Mutating a minibinder against a DUF3764 domain-containing protein

The target was a DUF3764 domain-containing protein from Synechococcales.

Target sequence, possibly one domain of the protein: MLLTEVVTLSISNNWDEWVQIFDSKETSELHDRYAMQVLFRGVSPKDPKQVVVIIQAPEGATEQFLRDNREYVESNGAVMDSVNTSIWIG

Starting minibinder: SELYERAMRIALSLEDAVEDPEEYLRRLGEAIELLKEIGIPADRLAFLEEWWAERPERAENPEARKENGPFSPQALAIRAAYAVNILRRHQQ

Folding the sequences together gives this model.
């Protein structure tokens, strides 16, 4: 079953650096391997270190992605303790 | 075409077998062969083939089947979705 997940996190770099890697072919291929489809990515106008990602993915896929690729995600500035996920069904 | 429809039917059936790794792997092997016959580029198939090649060690390992393991029902369901997505993108 596909879920919609709203994921917020802090980044230790900046939006321009983070989004360049987030949009990269390498990251897209990793997301694809977990059947994750990115619906939106953005940055807070009030806090340039806070980003949001909205993802449609099978149950558990985003969690498995983060477990398997923690170093990759952290290397792009993700502060993993800050990750907050809410799950939605349409 | 008939190849695409067969491949899609097999790929969609993978999630029904996530509790039976032996049957799942049989279906996945068939799906991979159909994807090759359809002409799916090797770089798109490489992930499935690498995963398939490691199956003897993973299928026989009880630890691999535990929650969050590479052969857990959830992990198998994620791989099933990946296979279906390959076919959907090929049609587009």
């Amino acid at each position: 079953m596909l879920l919609t997940e709203v994921v917020t996190l802090s980044i230790s770099n900046n939006w321009d650096e983070w989004v360049q890697i987030f949009d990269s072919k390498e990251t897209s291929e990793l997301h694809d391997r977990y059947a994750m489809q990115v619906l939106f990515r953005g940055v807070s106008p009030k806090d340039p270190k806070q980003v949001v990602v909205i993802i449609q993915a099978p149950e558990g896929a985003t969690e498995q992605f983060l477990r398997d690729n923690r170093e990759y995600v952290e290397s792009n500035g993700a502060v993993m303790d800050s990750v907050n996920t809410s799950i939605w069904i349409g | 075409s008939e190849l695409y429809e067969r491949a899609m039917r097999i790929a969609l059936s993978l999630e029904d077998a996530v509790e039976d790794p032996e049957e799942y792997l049989r279906r996945l092997g068939e799906a991979i062969e159909l994807l090759k016959e359809i002409g799916i580029p090797a770089d798109r198939l490489a992930f499935l083939e690498e995963w398939w090649a490691e199956r003897p060690e993973r299928a026989e390992n009880p630890e691999a089947r535990k929650e969050n393991g590479p052969f857990s029902p959830q992990a198998l369901a994620i791989r099933a979705a990946y296979a279906v997505n390959i076919l959907r993108r090929h049609q587009q």

The structures here were modelled, so read every effect on binding as a prediction and not a measurement.

Round 1 tried A81Y in the binder's fourth helix, where alanine only grazed target A35 and P58. Here the mutation raised predicted binding, and the variant became the current lead. The tyrosine lay against target L2 and P58 and hydrogen bonded to the backbone of target M1, and binder E15 gained a hydrogen bond to that backbone too. The ring probably covered a nonpolar patch that alanine could hardly reach.

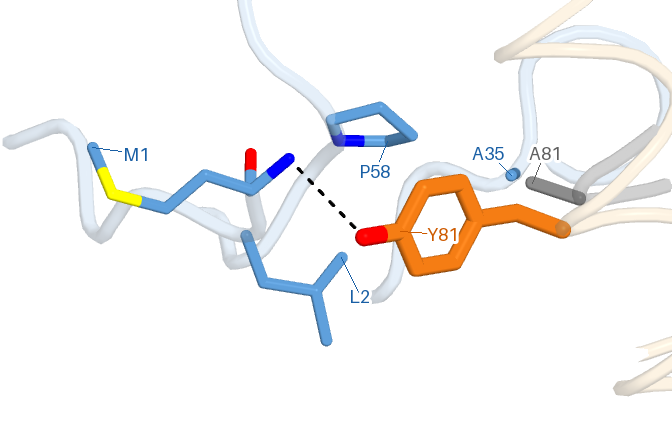
A81Y beside target M1, L2, A35 and P58, with the old side chain gray, the new one orange and target residues blue. Here and below, any dashes link polar atoms that lie close in one sampled model; the description keeps to bonds found in a majority of the models.

Round 2 made R89Y, replacing a fourth-helix arginine that formed a salt bridge with target D32. With this change, predicted affinity fell sharply. The variant had no reliable bound pose to inspect, but tyrosine cannot supply the positive charge that paired with the aspartate, which was the likely problem.

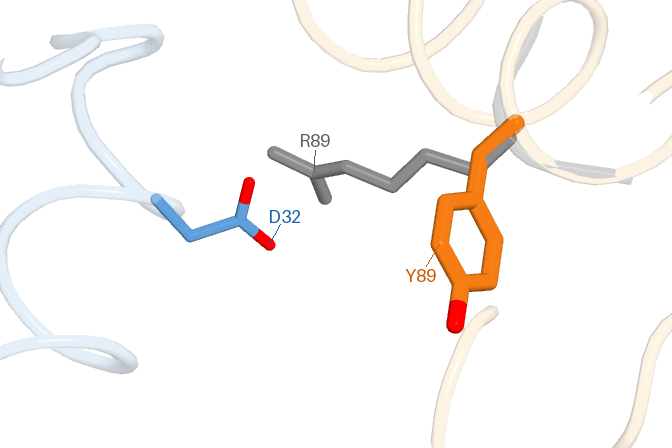
R89Y laid onto the earlier design's pose, with target D32.

Round 3 tested Y82K on the same helix, where the tyrosine rested against target D32 and R33. Relative to the current lead, it greatly weakened the modelled association. The binder could not be placed with confidence. Lysine may have given up nonpolar packing while bringing a positive charge too near target R33.

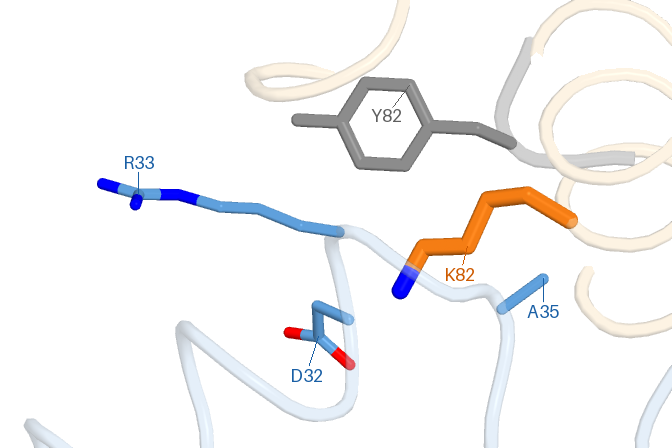
Y82K with target D32, R33 and A35.

Round 4 introduced Q74T, also in the fourth helix, at a glutamine that touched target G60 and hydrogen bonded to its backbone. The predicted outcome was a more stable complex, and T74 was carried forward. Threonine kept the G60 contact without the hydrogen bond. Glycine lets a neighbouring helix approach closely, so a compact side chain may have fitted better than a long, flexible one.

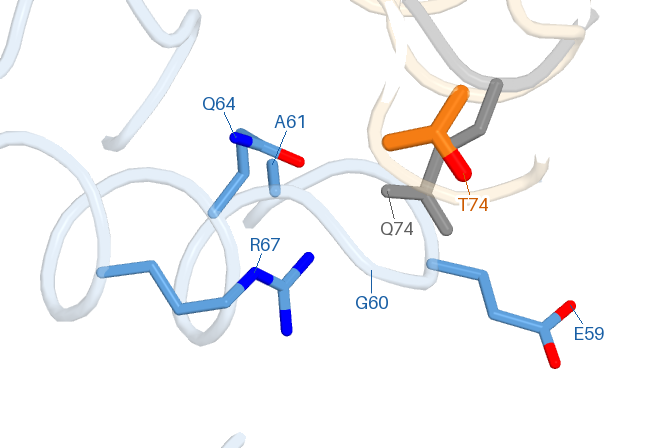
Q74T with target E59, G60, A61, Q64 and R67.

Round 5 combined T74K and N85I. The threonine sat against target G60, and the asparagine, further along the helix, hydrogen bonded to target Q37. When both mutations were introduced, the predicted complex was far weaker. No dependable pose emerged. Crowding by lysine and loss of the asparagine's hydrogen bond were both plausible causes, and the pair could not separate them.

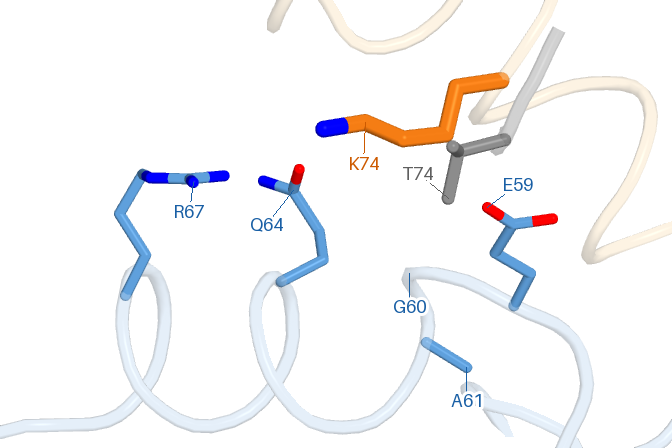
T74K with target E59, G60, A61, Q64 and R67.

Round 6 put N68W into a binder loop, where asparagine both contacted and hydrogen bonded to target R67. Placed in the current lead, it seemed strongly unfavorable to predicted binding. The pose was uncertain, so it is only a guess that this design could not accommodate a bulky ring in place of a small polar group.

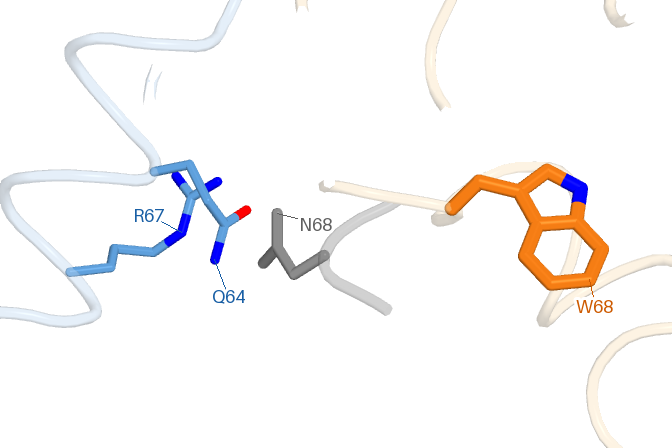
N68W laid onto the earlier design's pose, with target Q64 and R67.

Round 7 tried T74Y at the threonine resting on target G60. Here the mutation lowered predicted binding by a wide margin. There was no trustworthy pose, but the result fitted the idea that the space over the glycine was too shallow for an aromatic ring.

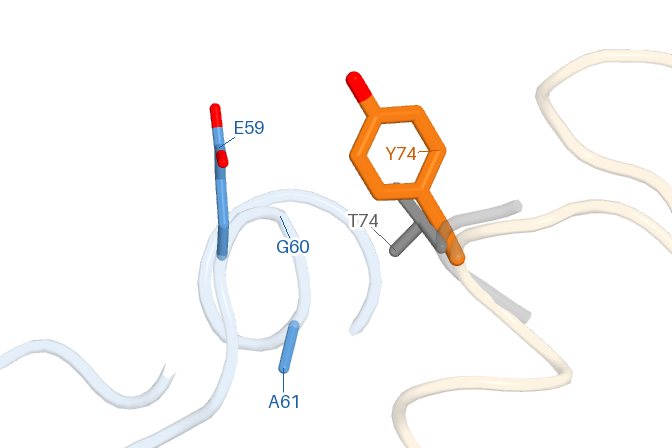
T74Y with target E59, G60 and A61.

Round 8 made T74S, changing that same contact with target G60. With the binder modified this way, its computed affinity fell. Serine lost the G60 contact and only brushed target E59. Both side chains have a hydroxyl, so threonine's extra methyl probably supplied the useful packing.

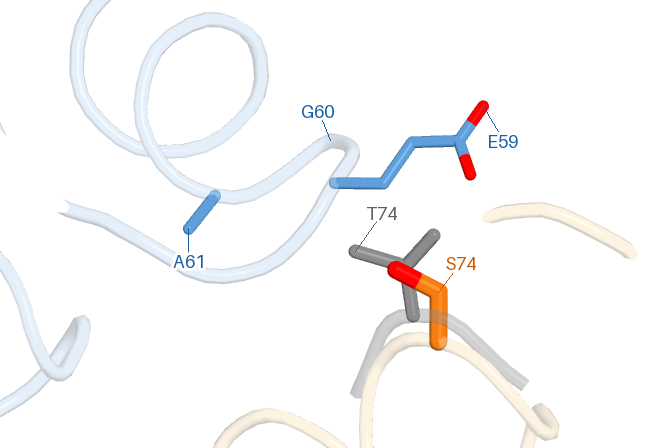
T74S with target E59, G60 and A61.

Round 9 tested E15S in the first helix, where glutamate hydrogen bonded to the backbone of target M1. Compared with the current lead, it weakened the predicted association. Serine made no lasting contact with the target, presumably because it was too short to reach the start of that chain.

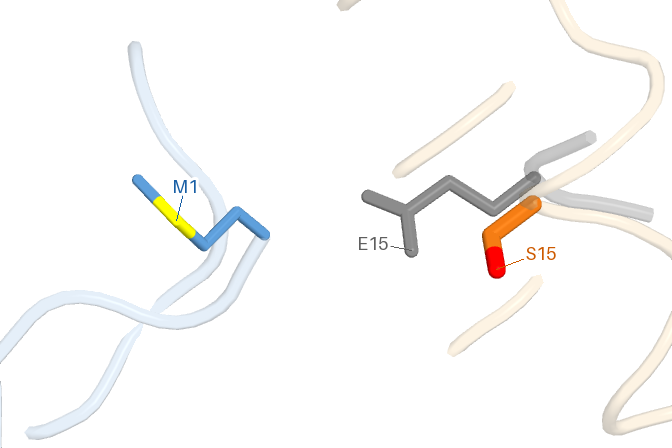
E15S with target M1.

Round 10 paired T74Y with N85L, replacing the threonine against target G60 and the asparagine bonded to target Q37. The computed outcome was a greatly destabilized complex. No convincing pose was found. T74Y had done similar damage alone, so this said little about leucine at 85.

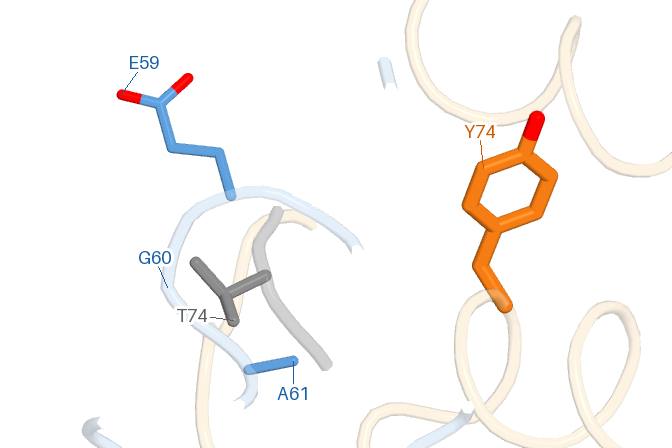
T74Y laid onto the earlier design's pose, with target E59, G60 and A61.

Round 11 combined F47E and Y81A. The phenylalanine, in the third helix, leaned on target R33, while the tyrosine covered target M1, L2 and P58. With these introduced, the modelled complex was much weaker. Its geometry could not be trusted. Undoing the round 1 gain probably contributed, but the share due to F47E was unknown.

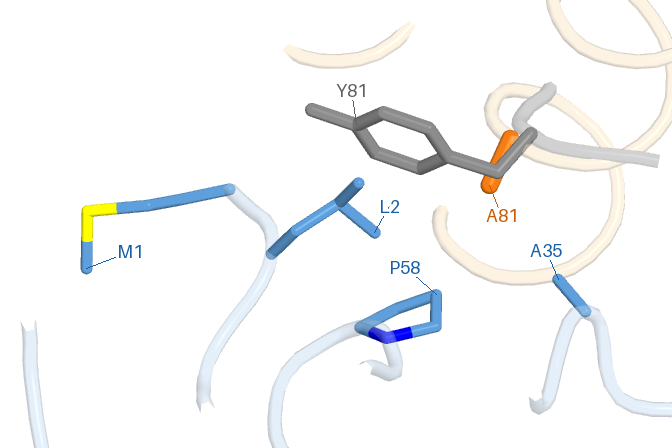
Y81A with target M1, L2, A35 and P58.

Round 12 made Y81F, removing just the hydroxyl from the ring that lay against target M1, L2 and P58. In the current lead, this appeared unfavorable to predicted binding. Phenylalanine kept L2 and P58 but lost M1. The hydroxyl therefore seemed to help engage M1, although its hydrogen bond did not show up in every model with Y81.

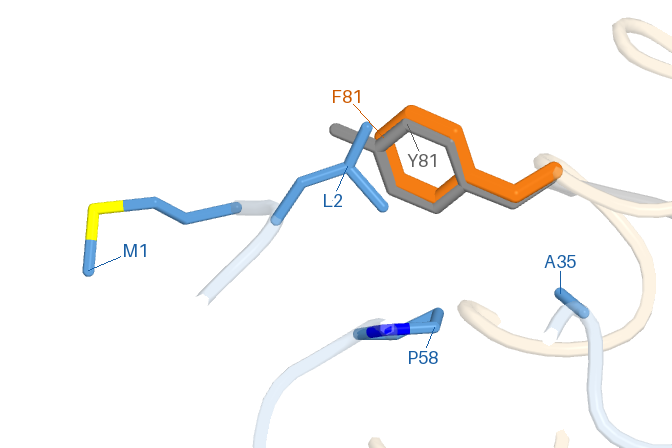
Y81F with target M1, L2, A35 and P58.

Round 13 tried A77R at a fourth-helix alanine that scarcely reached target P58. Here the mutation raised predicted binding, and R77 joined the current lead. Arginine packed against P58 and hydrogen bonded to the backbone of target E59. Its long stem and polar tip likely suited a proline with accessible backbone next door. No salt bridge was seen.

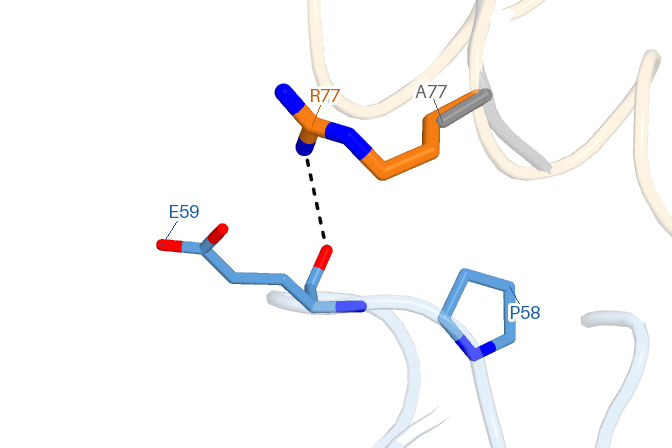
A77R with target P58 and E59.

Round 14 tested N85R, at an asparagine that by now made only glancing contact with target A35 and Q37. Through this change, the binder's expected affinity fell. Yet arginine formed a salt bridge with target D32, hydrogen bonded to the backbones of target A35 and M36, and lay against A35. Binder Y82 meanwhile lost its packing on target R33, so the new contacts may have come at a neighbour's expense.

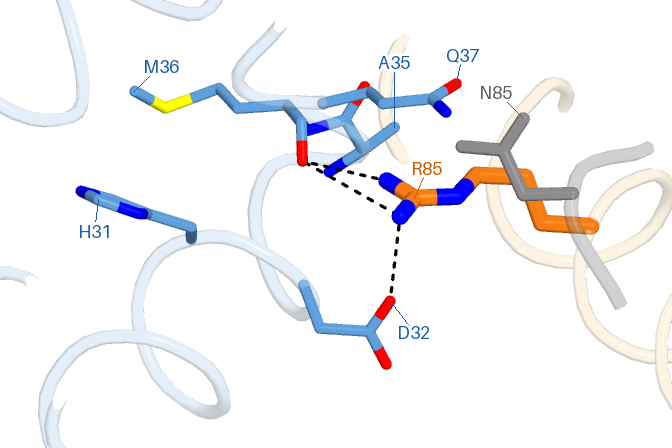
N85R with target H31, D32, A35, M36 and Q37.

Round 15 made N85H at the same light contact with target A35 and Q37. Relative to the current lead, it severely weakened the predicted association. The binder had no well-defined placement. A rigid ring may have fitted poorly here, but there were no contacts to confirm that.

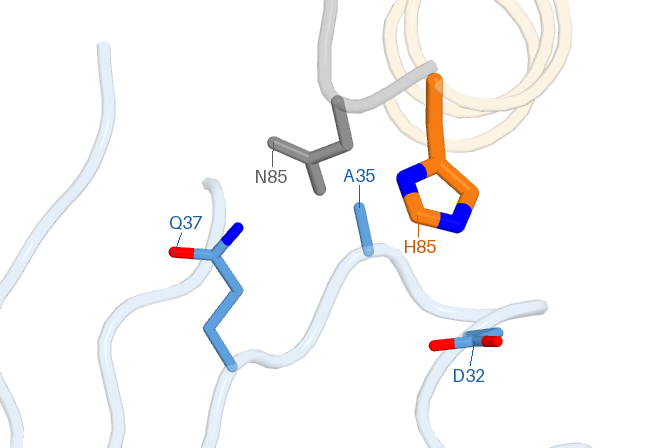
N85H with target D32, A35 and Q37.

Round 16 combined E50Q, at a third-helix glutamate with no persistent target contact, and N85R, at the asparagine skimming target A35 and Q37. The predicted outcome was a less stable complex. Binder Q50 made no steady contact either, and R85 repeated its interactions with target D32, A35 and M36. No loss at binder Y82 appeared this time, so the contacts did not really explain why the R85 variants fared worse.

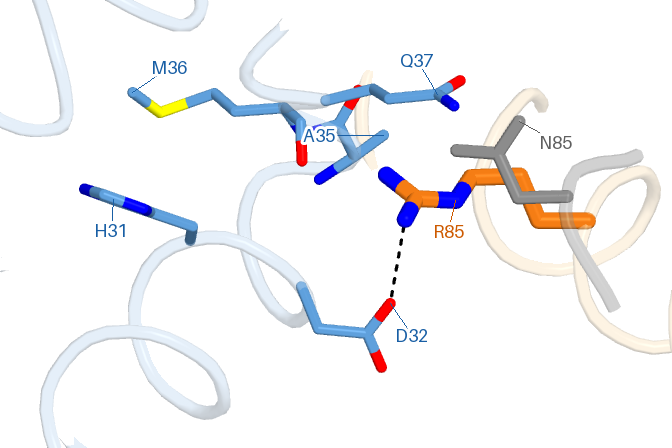
N85R in the double mutant, with target H31, D32, A35, M36 and Q37.

Round 17 paired F47D with N68W. The phenylalanine rested on target R33, and the loop asparagine touched and hydrogen bonded to target R67. When both were introduced, the predicted complex was tighter, and both were kept. Binder D47 only grazed R33, while W68 spread across target G60, E63, Q64 and R67 and hydrogen bonded to Q64 through its own backbone. Binder I78 also gained contact with Q64. The broader packing plausibly helped, but N68W alone had done badly in round 6. It may have needed F47D, the R77 acquired since, or both, so neither mutation could take sole credit.

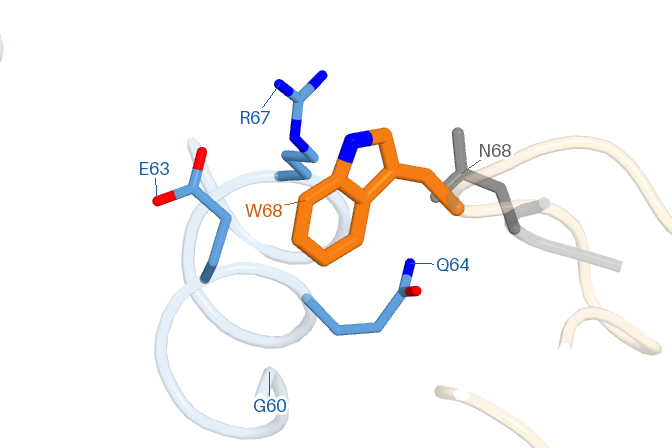
N68W with target G60, E63, Q64 and R67.

Round 18 tried Y81I, at the tyrosine that covered target M1, L2 and P58 and hydrogen bonded to the M1 backbone. In the current lead, it looked highly unfavorable to computed binding. Isoleucine contacted target A35 and P58 instead. Binder E15 lost its bond to M1 and binder R77 lost its packing on target P58 and E59, although binder D47 settled against target R33. The shorter, branched side chain apparently could not reach the target's first residues and disturbed the surrounding contacts.

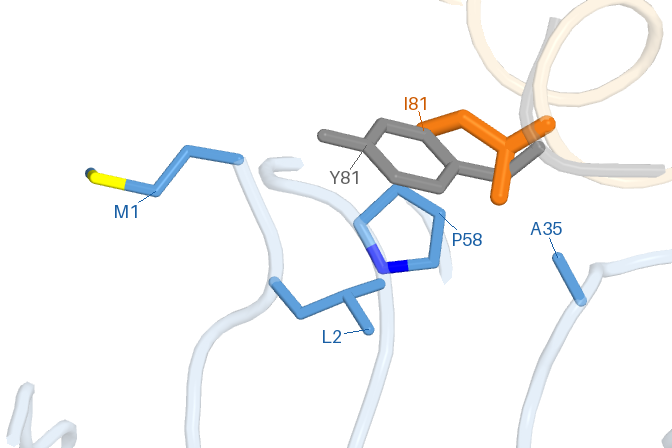
Y81I with target M1, L2, A35 and P58.

Round 19 made Y82I, where tyrosine lay against target D32 and R33. Here the mutation kept predicted binding about steady, and the current lead stayed as it was. Isoleucine retained only the R33 contact. Taken with the lysine result, this suggested that uncharged packing against R33 mattered more than the ring itself.

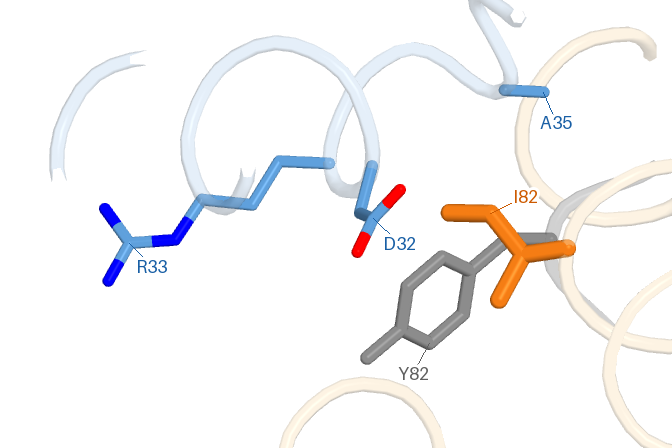
Y82I with target D32, R33 and A35.

The best design overall came from round 17. It carried F47D, N68W, Q74T, A77R and A81Y, had a confidently modelled interface, and was predicted to bind far better than the starting design.

Final sequence: SELYERAMRIALSLEDAVEDPEEYLRRLGEAIELLKEIGIPADRLADLEEWWAERPERAENPEARKEWGPFSPTALRIRAYYAVNILRRHQQ

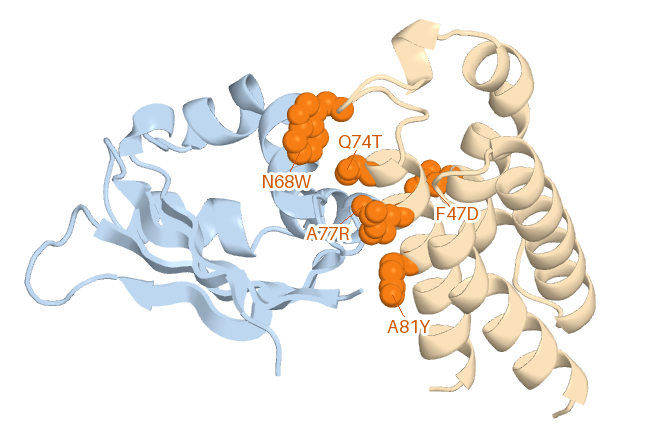
The whole final complex, with the target pale blue, the binder pale orange and side chains that differ from the start as orange spheres.

For this target, the predictions favored an interface carried mainly by the binder's fourth helix. They preferred tyrosine at 81 to span target M1, L2 and P58, supported by glutamate at 15 reaching the M1 backbone. Arginine at 77 suited target P58 and E59, compact threonine at 74 suited target G60, and arginine at 89 paired with target D32. Position 82 accepted either tyrosine or isoleucine against target R33. In the final model, binder I78 also packed against target Y34, A61 and Q64, and binder R79 hydrogen bonded to the R33 backbone, though neither was varied. Outside that helix, tryptophan at 68 covered the target surface from G60 to R67, but was favored only in a design that also had D47 and R77.

The predictions argued against tyrosine or serine at binder position 74, alanine, isoleucine or even phenylalanine at 81, lysine at 82, tyrosine at 89 and serine at 15. They also favored leaving asparagine at 85, where histidine was very costly and arginine added contacts while still lowering predicted binding.